# Designing a minibinder for a bacterial ArsR family regulator

The target is a bacterial transcriptional regulator of the ArsR family.

Target sequence: MKVKHLGQICVGPSISKAEIQKANKVLDKIEEIYEAETFLETLSGETRLKLVLLLQQMKELCVCDMADILGTSVSATSHQLKKLRDTNIVDTRRKSQTIYYSLKDKKKIDNILTTLNLL

Starting binder sequence: HEEEPSEEEREEAAEDLALLLRAALRLMARLEAARRRGDGSEEAREEMARLERGIEIALRLAAHIFRNYF

Backbone model:
């Protein structure tokens, strides 16, 4: 059945708890698909993939060091790191006046990198 | 070296596999749309390259899951 606009049938169909739970499970799966899509696309940026590789190898780095290693500006590097943080790929920790970045789930990233033959 | 995966592990792997494949299909649809727009800008090229890599990652991970759990 193709229902593009989800026309409302307002006659109050009786829906069991099991049917409600099944519908909610489908909606949760849609959100997970969008999150997986965003995660995959974020990780697939050339600079972002390099940053992830650096953080996998170095455990924790500040923006200045990552920018120096990649030969990019601090501003551009920080922009890319924000995208990684917004998708929960990296975490930050402040030490004094410096912000350090690290992988949020190193095991997950290790598995991905191994599968890509980058480790 | 590997223990046979449990029924629970296979169920989780099947869910992950389905999720990856559906995400890849979404990325493929976006890639096709980006190719039709093909304006030649650097931003367009970067978007298409990013989508292509995302699809590759998804498919390689799906193959890995299939090989190790099924």
């Amino acid at each position: 059945m193709k229902v593009k606009h989800l026309g409302q049938i307002c006659v109050g169909p009786s829906i069991s708890k099991a049917e409600i739970q099944k519908a909610n499970k489908v909606l949760d799966k849609i959100e997970e698909i969008y999150e997986a899509e965003t995660f995959l696309e974020t990780l697939s940026g050339e600079t972002r993939l390099k940053l992830v590789l650096l953080l996998q190898q170095m455990k924790e780095l500040c923006v200045c060091d990552m920018a120096d290693i990649l030969g990019t500006s601090v501003s551009a590097t920080s922009h890319q790191l924000k995208k990684l943080r917004d998708t929960n790929i990296v975490d930050t920790r402040r030490k004094s006046q410096t912000i350090y970045y690290s992988l949020k789930d190193k095991k997950k990233i290790d598995n991905i990198l191994t599968t890509l033959n980058l480790l | 070296h590997e223990e046979e995966p449990s029924e629970e592990e296979r169920e989780e792997a099947a869910e992950d596999l389905a999720l990856l494949l559906r995400a890849a299909l979404r990325l493929m649809a976006r890639l096709e749309a980006a190719r039709r727009r093909g304006d030649g800008s650097e931003e367009a090229r970067e978007e298409m390259a990013r989508l292509e890599r995302g699809i590759e990652i998804a498919l390689r991970l799906a193959a890995h899951i299939f090989r190790n759990y099924f």

All structures here are computed, and every change in binding is a model's judgment of the predicted interface, not a measurement.

## Along the two binder helices

Problem: What does L25->E, in the binder's first helix, do to the starting design?

Solution: It is predicted to be helpful. Neither leucine nor glutamate makes steady contact with the target, so the contacts do not explain the gain. This variant becomes the working design, the best so far, on which mutations are made and against which they are compared until a better one replaces it.

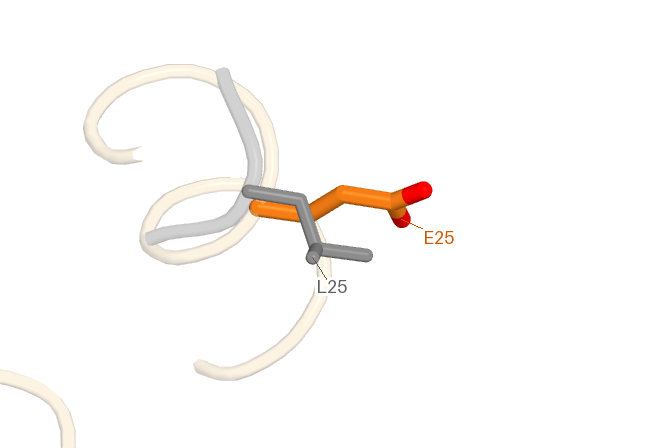
L25->E, with the old side chain gray and the new one orange; target residues would be blue, but none is near enough to be drawn. Throughout, dashed lines are the polar contacts of just the one model drawn; some don't hold up in repeat predictions, and the text doesn't count them.

Problem: How does R53->P, in the second helix, fare?

Solution: The prediction is that it is very harmful. R53 rests against target S44 and hydrogen-bonds to its backbone, while the proline variant has no reliable binding pose. Proline cannot donate that bond and tends to distort helices, and either could be responsible. R53 stays.

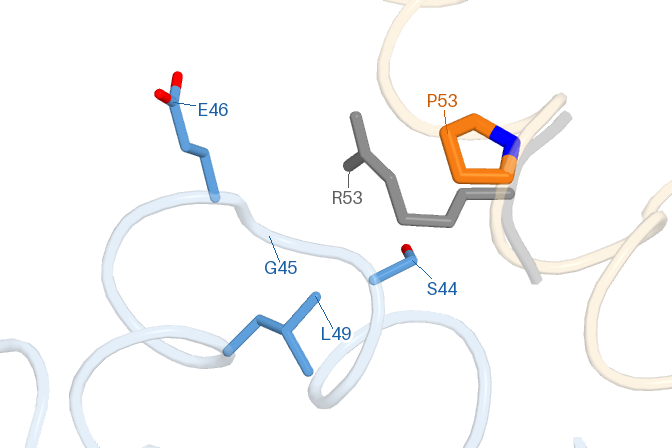
R53->P near target S44, G45, E46 and L49.

Problem: Back on the first helix, what follows from L19->E?

Solution: This mutation is predicted to be very harmful and is dropped. L19 lies against target E32, I33 and A36, but with glutamate the model cannot place the binder confidently. The likely cause is the loss of a nonpolar contact, together with a negative charge brought next to target E32.

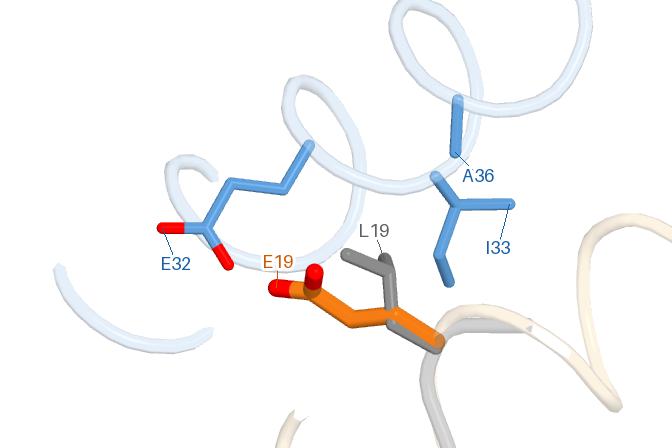
L19->E, overlaid on the earlier design's pose, with target E32, I33 and A36.

Problem: Suppose R26->S, L51->F and R53->F are made together. What happens?

Solution: Together they are predicted to be very harmful, and none is kept. R26 touches target Y34 and forms a salt bridge with target E37, L51 grazes target E41, and R53 bonds to the backbone of target S44. The variant has no dependable pose. Serine cannot form the salt bridge, nor phenylalanine the hydrogen bond, but the blame cannot be divided.

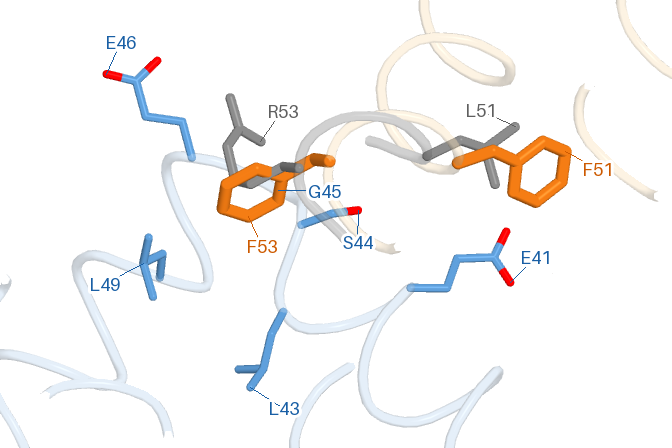
R53->F and L51->F near target E41, L43, S44 and G45.

Problem: What about R50->Y, A58->R and R60->L, all in the second helix?

Solution: The model predicts a very harmful result, so the working design stands. R50 pairs with target E41 and lies along target S44 and G45, although it is also near the like charge of target R48. A58 touches target L40, and R60 bonds to the backbone of target T115. The variant cannot be placed reliably, perhaps because it gives up polar links while pushing a large charged group toward a leucine.

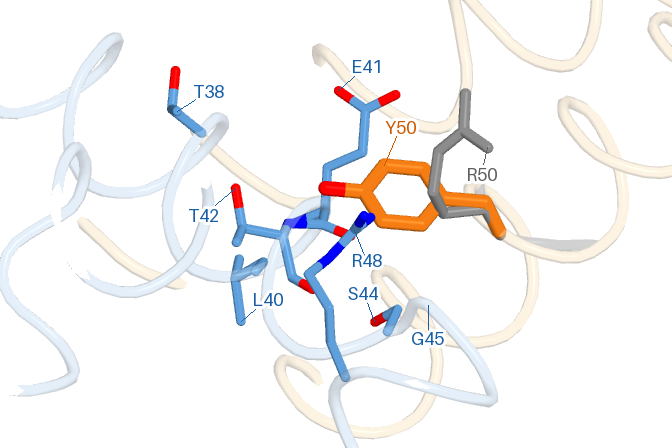
R50->Y, overlaid on the earlier design's pose, with target E41, S44, G45 and R48.

## Around binder positions 19 and 57

Problem: How does the binder respond to L19->I, E56->D and I57->M?

Solution: The combination is predicted to be helpful and becomes the working design. I19 keeps contact with target E32 and I33 but not A36, and position 56 has no steady contact before or after. Where I57 touched target L40 and L116, M57 touches target L43 and L116. R60 also gains a hydrogen bond to the backbone of target L116, and H64 meets target T115. Flexible methionine may fit these leucines better, though no single mutation can be credited.

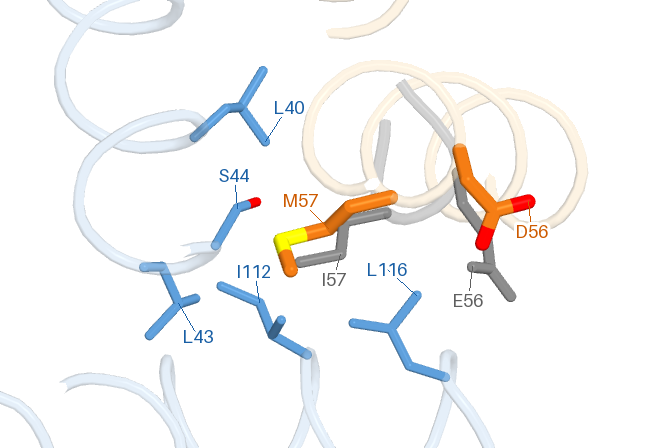
I57->M and E56->D near target L40, L43, S44 and L116.

Problem: What comes of A18->T, M57->L and L61->F?

Solution: This variant is discarded, as its mutations are predicted to be very harmful. A18 has no steady target contact, while M57 lies against target L43 and L116, and L61 against target I112 and T115. No convincing pose remains. Both second-helix replacements are still hydrophobic, so shape may matter here, although threonine could also weaken the first helix.

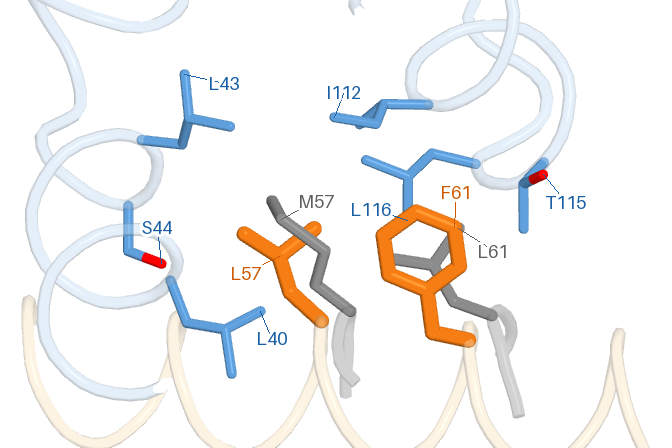
M57->L and L61->F near target L43, I112, T115 and L116.

Problem: What does the charge reversal E15->R do in the first helix?

Solution: It is predicted to be very harmful and is not adopted. E15 makes no steady contact, whereas R15 forms a salt bridge with target E32. The contacts do not account for the loss: an attractive new pair does not guarantee a better interface overall.

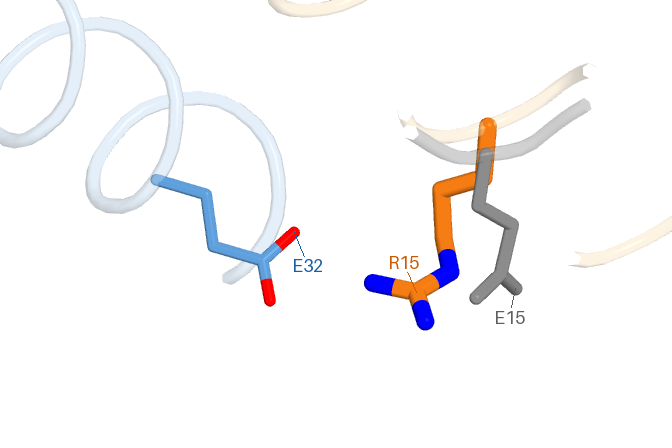
E15->R beside target E32.

## The middle of the second helix

Problem: How much difference does L51->V make?

Solution: A large one, for it is predicted to be very harmful. L51 only brushes target E41, yet the valine variant has no trustworthy pose. So slight a contact explains little. Valine favors helices less than leucine does, so the effect may lie within the binder. L51 is retained.

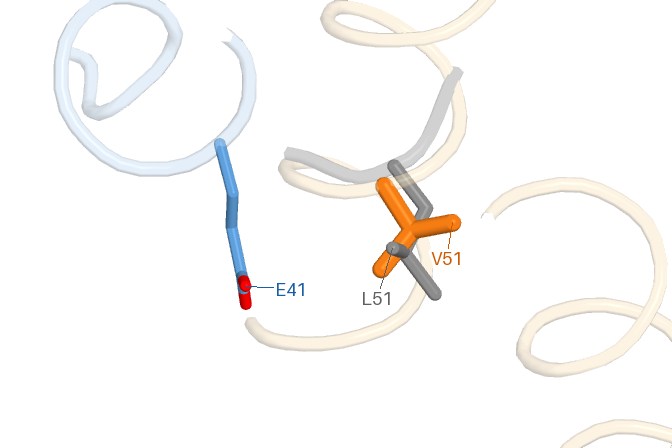
L51->V beside target E41.

Problem: What happens with R53->Y and A58->L?

Solution: The pair is predicted to be very harmful and is set aside. The working design has R53 bonded to the backbone of target S44 and A58 against target L40; the variant has no confident placement. Tyrosine may be unable to reproduce the bond, and leucine may crowd the space that alanine fits. The two effects cannot be separated.

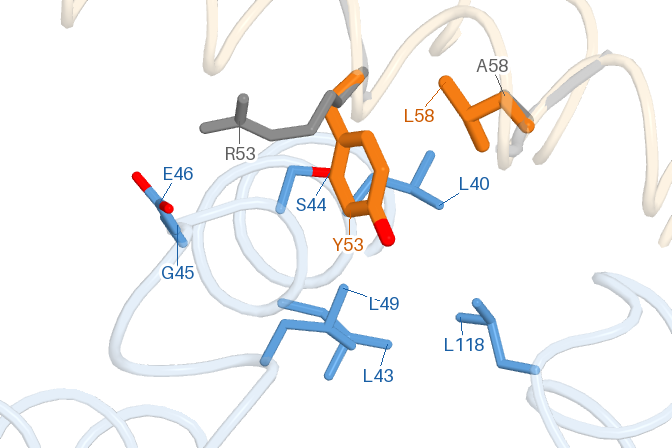
R53->Y and A58->L, overlaid on the earlier design's pose, with target L40, L43, S44 and G45.

Problem: And G54->A, which adds just a methyl group?

Solution: Here the mutation is predicted to be helpful. G54 hydrogen-bonds through its backbone to target S44, and A54 keeps that bond while also touching target L40. The methyl probably fills a small nonpolar gap, and alanine may steady the helix as well. It joins the working design.

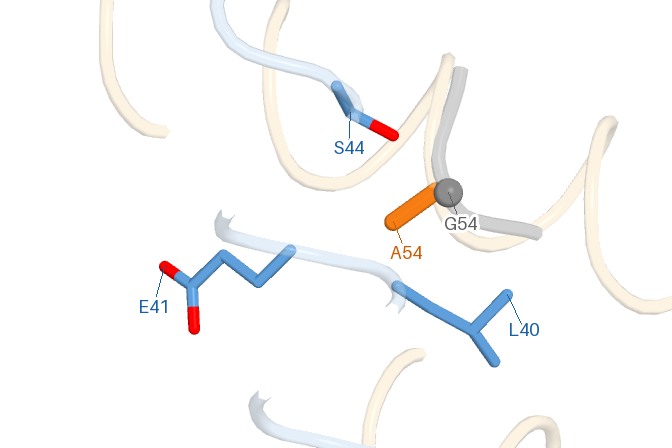
G54->A near target L40, E41 and S44.

Problem: One turn further along, what does A58->N do?

Solution: Asparagine is predicted to be very harmful, so alanine stays. A58 sits against target L40, and without it the model finds no reliable pose. A larger, polar side chain probably fits poorly against this leucine. The variants carrying arginine or leucine here also suggest limited room, though they had other mutations.

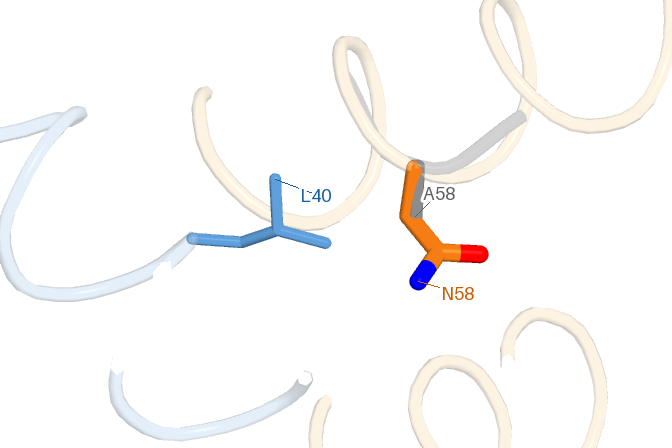
A58->N beside target L40.

## The first helix and position 61

Problem: What is the effect of L20->I, a swap between isomers?

Solution: It is predicted to be harmful and is not carried forward. L20 just reaches target L40, while I20 has no steady contact. Losing that light touch may matter, as may isoleucine's branching close to the helix backbone.

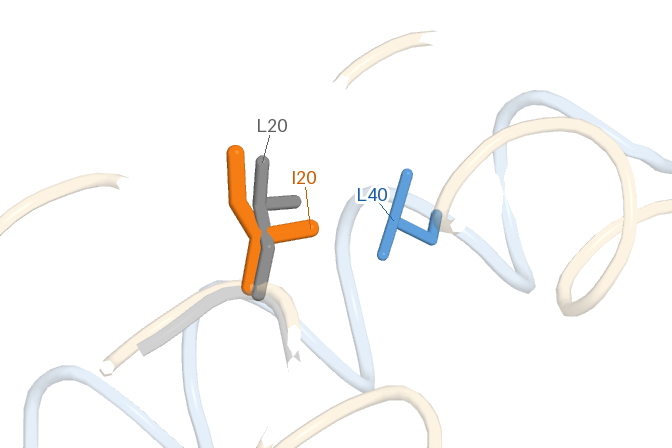
L20->I beside target L40.

Problem: How do I19->E, L20->I and R22->W fare as a group?

Solution: They are predicted to be very harmful, and the working design is unchanged. I19 touches target E32 and I33, L20 skims target L40, and R22 rests on target I33. The variant's pose is uncertain. Glutamate at 19 and isoleucine at 20 were each unfavorable alone, so little can be learned about the tryptophan.

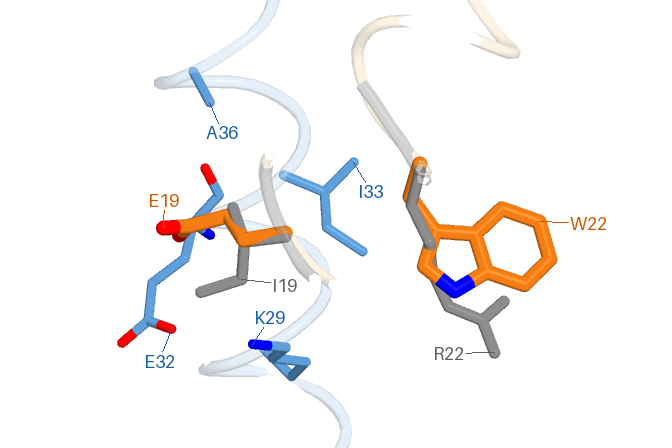
I19->E and R22->W near target K29, E32, I33 and A36.

Problem: What results from L20->P, L27->A and L61->F?

Solution: A very harmful effect is predicted, and all are dropped. L20 lightly touches target L40, L27 lies against target E37 and L40, and L61 meets target I112, T115 and L116. The variant yields no credible pose. Proline may disrupt the first helix and alanine may leave a hollow by target L40, but neither is tested alone.

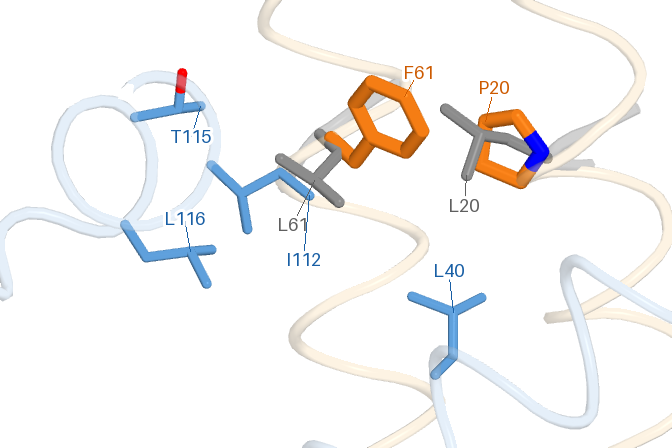
L61->F and L20->P, overlaid on the earlier design's pose, with target L40, I112, T115 and L116.

Problem: What happens when E15->R is combined with R22->G?

Solution: This pairing is predicted to be helpful and becomes the working design. R15 forms the salt bridge with target E32 that E15 lacked. G22 scarcely touches target I33, where R22 had rested, and M57 loses a contact it had regained with target L40.

E15->R alone was strongly unfavorable despite the same salt bridge, so context matters. Removing R22 may relieve a buildup of positive charge on this helix. However, the binder has also acquired A54 since then, and R22->G is never tested alone.

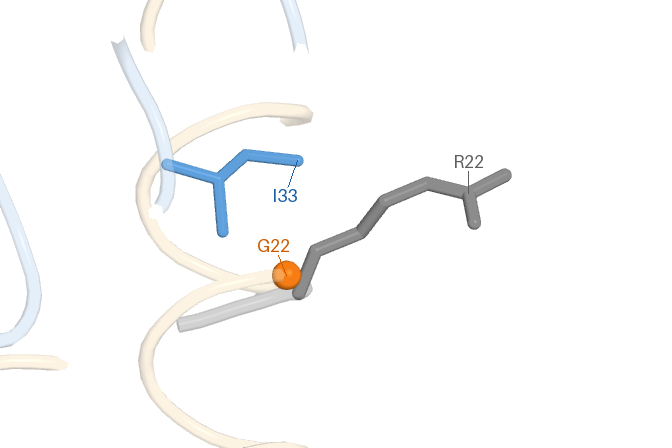
R22->G beside target I33.

## The second helix and its neighbor

Problem: What does L61->F do by itself?

Solution: On its own it is predicted to be harmful, so L61 remains. Phenylalanine keeps leucine's contacts with target I112, T115 and L116 and adds target L40, which M57 also touches again. More contact need not mean a better fit, and the rigid ring may be too bulky for this site.

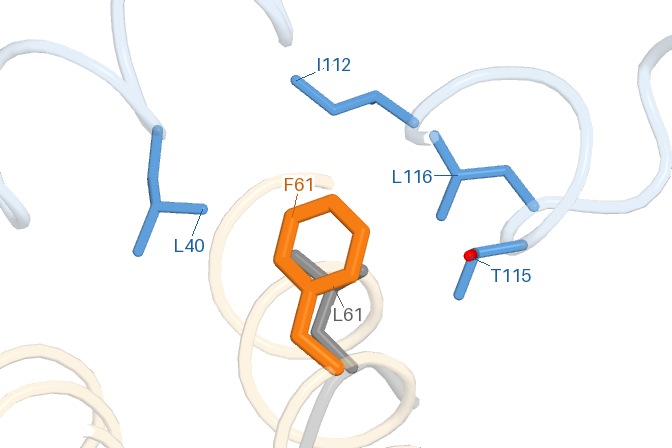
L61->F among target L40, I112, T115 and L116.

Problem: How does the design take R30->H, R50->S and M57->R?

Solution: The set is predicted to be very harmful and is not kept. R30 forms salt bridges with target E37 and E41, R50 pairs with target E41, and M57 lies against target L43, S44 and L116. The variant cannot be positioned with confidence. It removes positive charge from an acidic patch and adds it among leucines, and either change could explain the result.

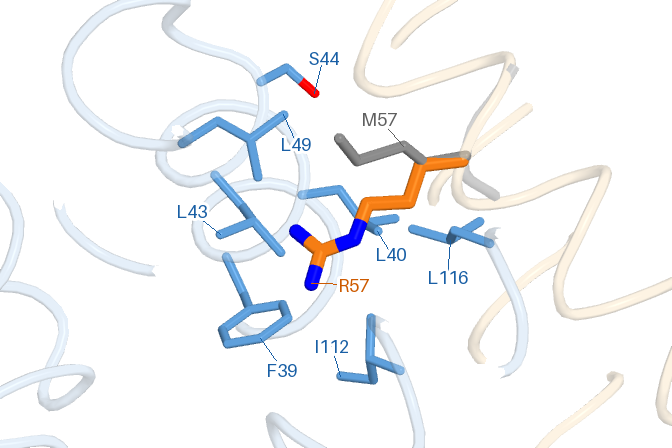
M57->R, overlaid on the earlier design's pose, with target L40, L43, S44 and L116.

## What this target wants from a binder

The best design is the variant that introduced E15->R with R22->G, and it also carries L19->I, L25->E, G54->A, E56->D and I57->M. Its interface is modelled with confidence and is predicted to be far better than the starting one.

Final binder sequence: HEEEPSEEEREEAARDLAILLGAAERLMARLEAARRRGDGSEEAREEMARLERAIDMALRLAAHIFRNYF

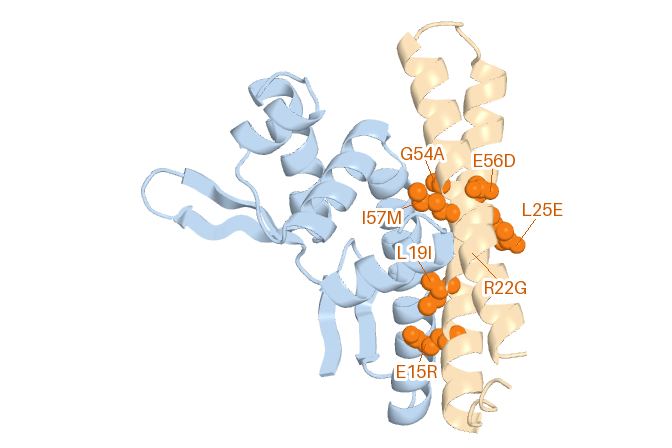
The final complex, with the target pale blue, the binder pale orange and side chains that differ from the start as orange spheres.

The predictions favor positive charge facing the target's acidic helix. Binder R26, R30 and R50 form salt bridges with target E37 and E41, although they were only ever replaced alongside other mutations. R15 pairs with target E32, but was favored only in the presence of G22 and A54.

They also favor nonpolar side chains of well-matched size. On the first helix, I19 covers target I33, A23 sits against target A36, and L27 meets target L40. On the second, small alanines at 54 and 58 suit target L40, flexible M57 reaches target L43 and L116, and L61 fits target I112, T115 and L116. Hydrogen bonds complete the modelled interface, from R53 and the A54 backbone to target S44, and from R60 to the backbone of target L116.

The predictions argue against glutamate at binder position 19, proline at 53, anything larger or polar at 58, and phenylalanine at 61. They also disfavor swapping the leucines at 20 and 51 for the beta-branched residues tried there, even though those leucines hardly reach the target.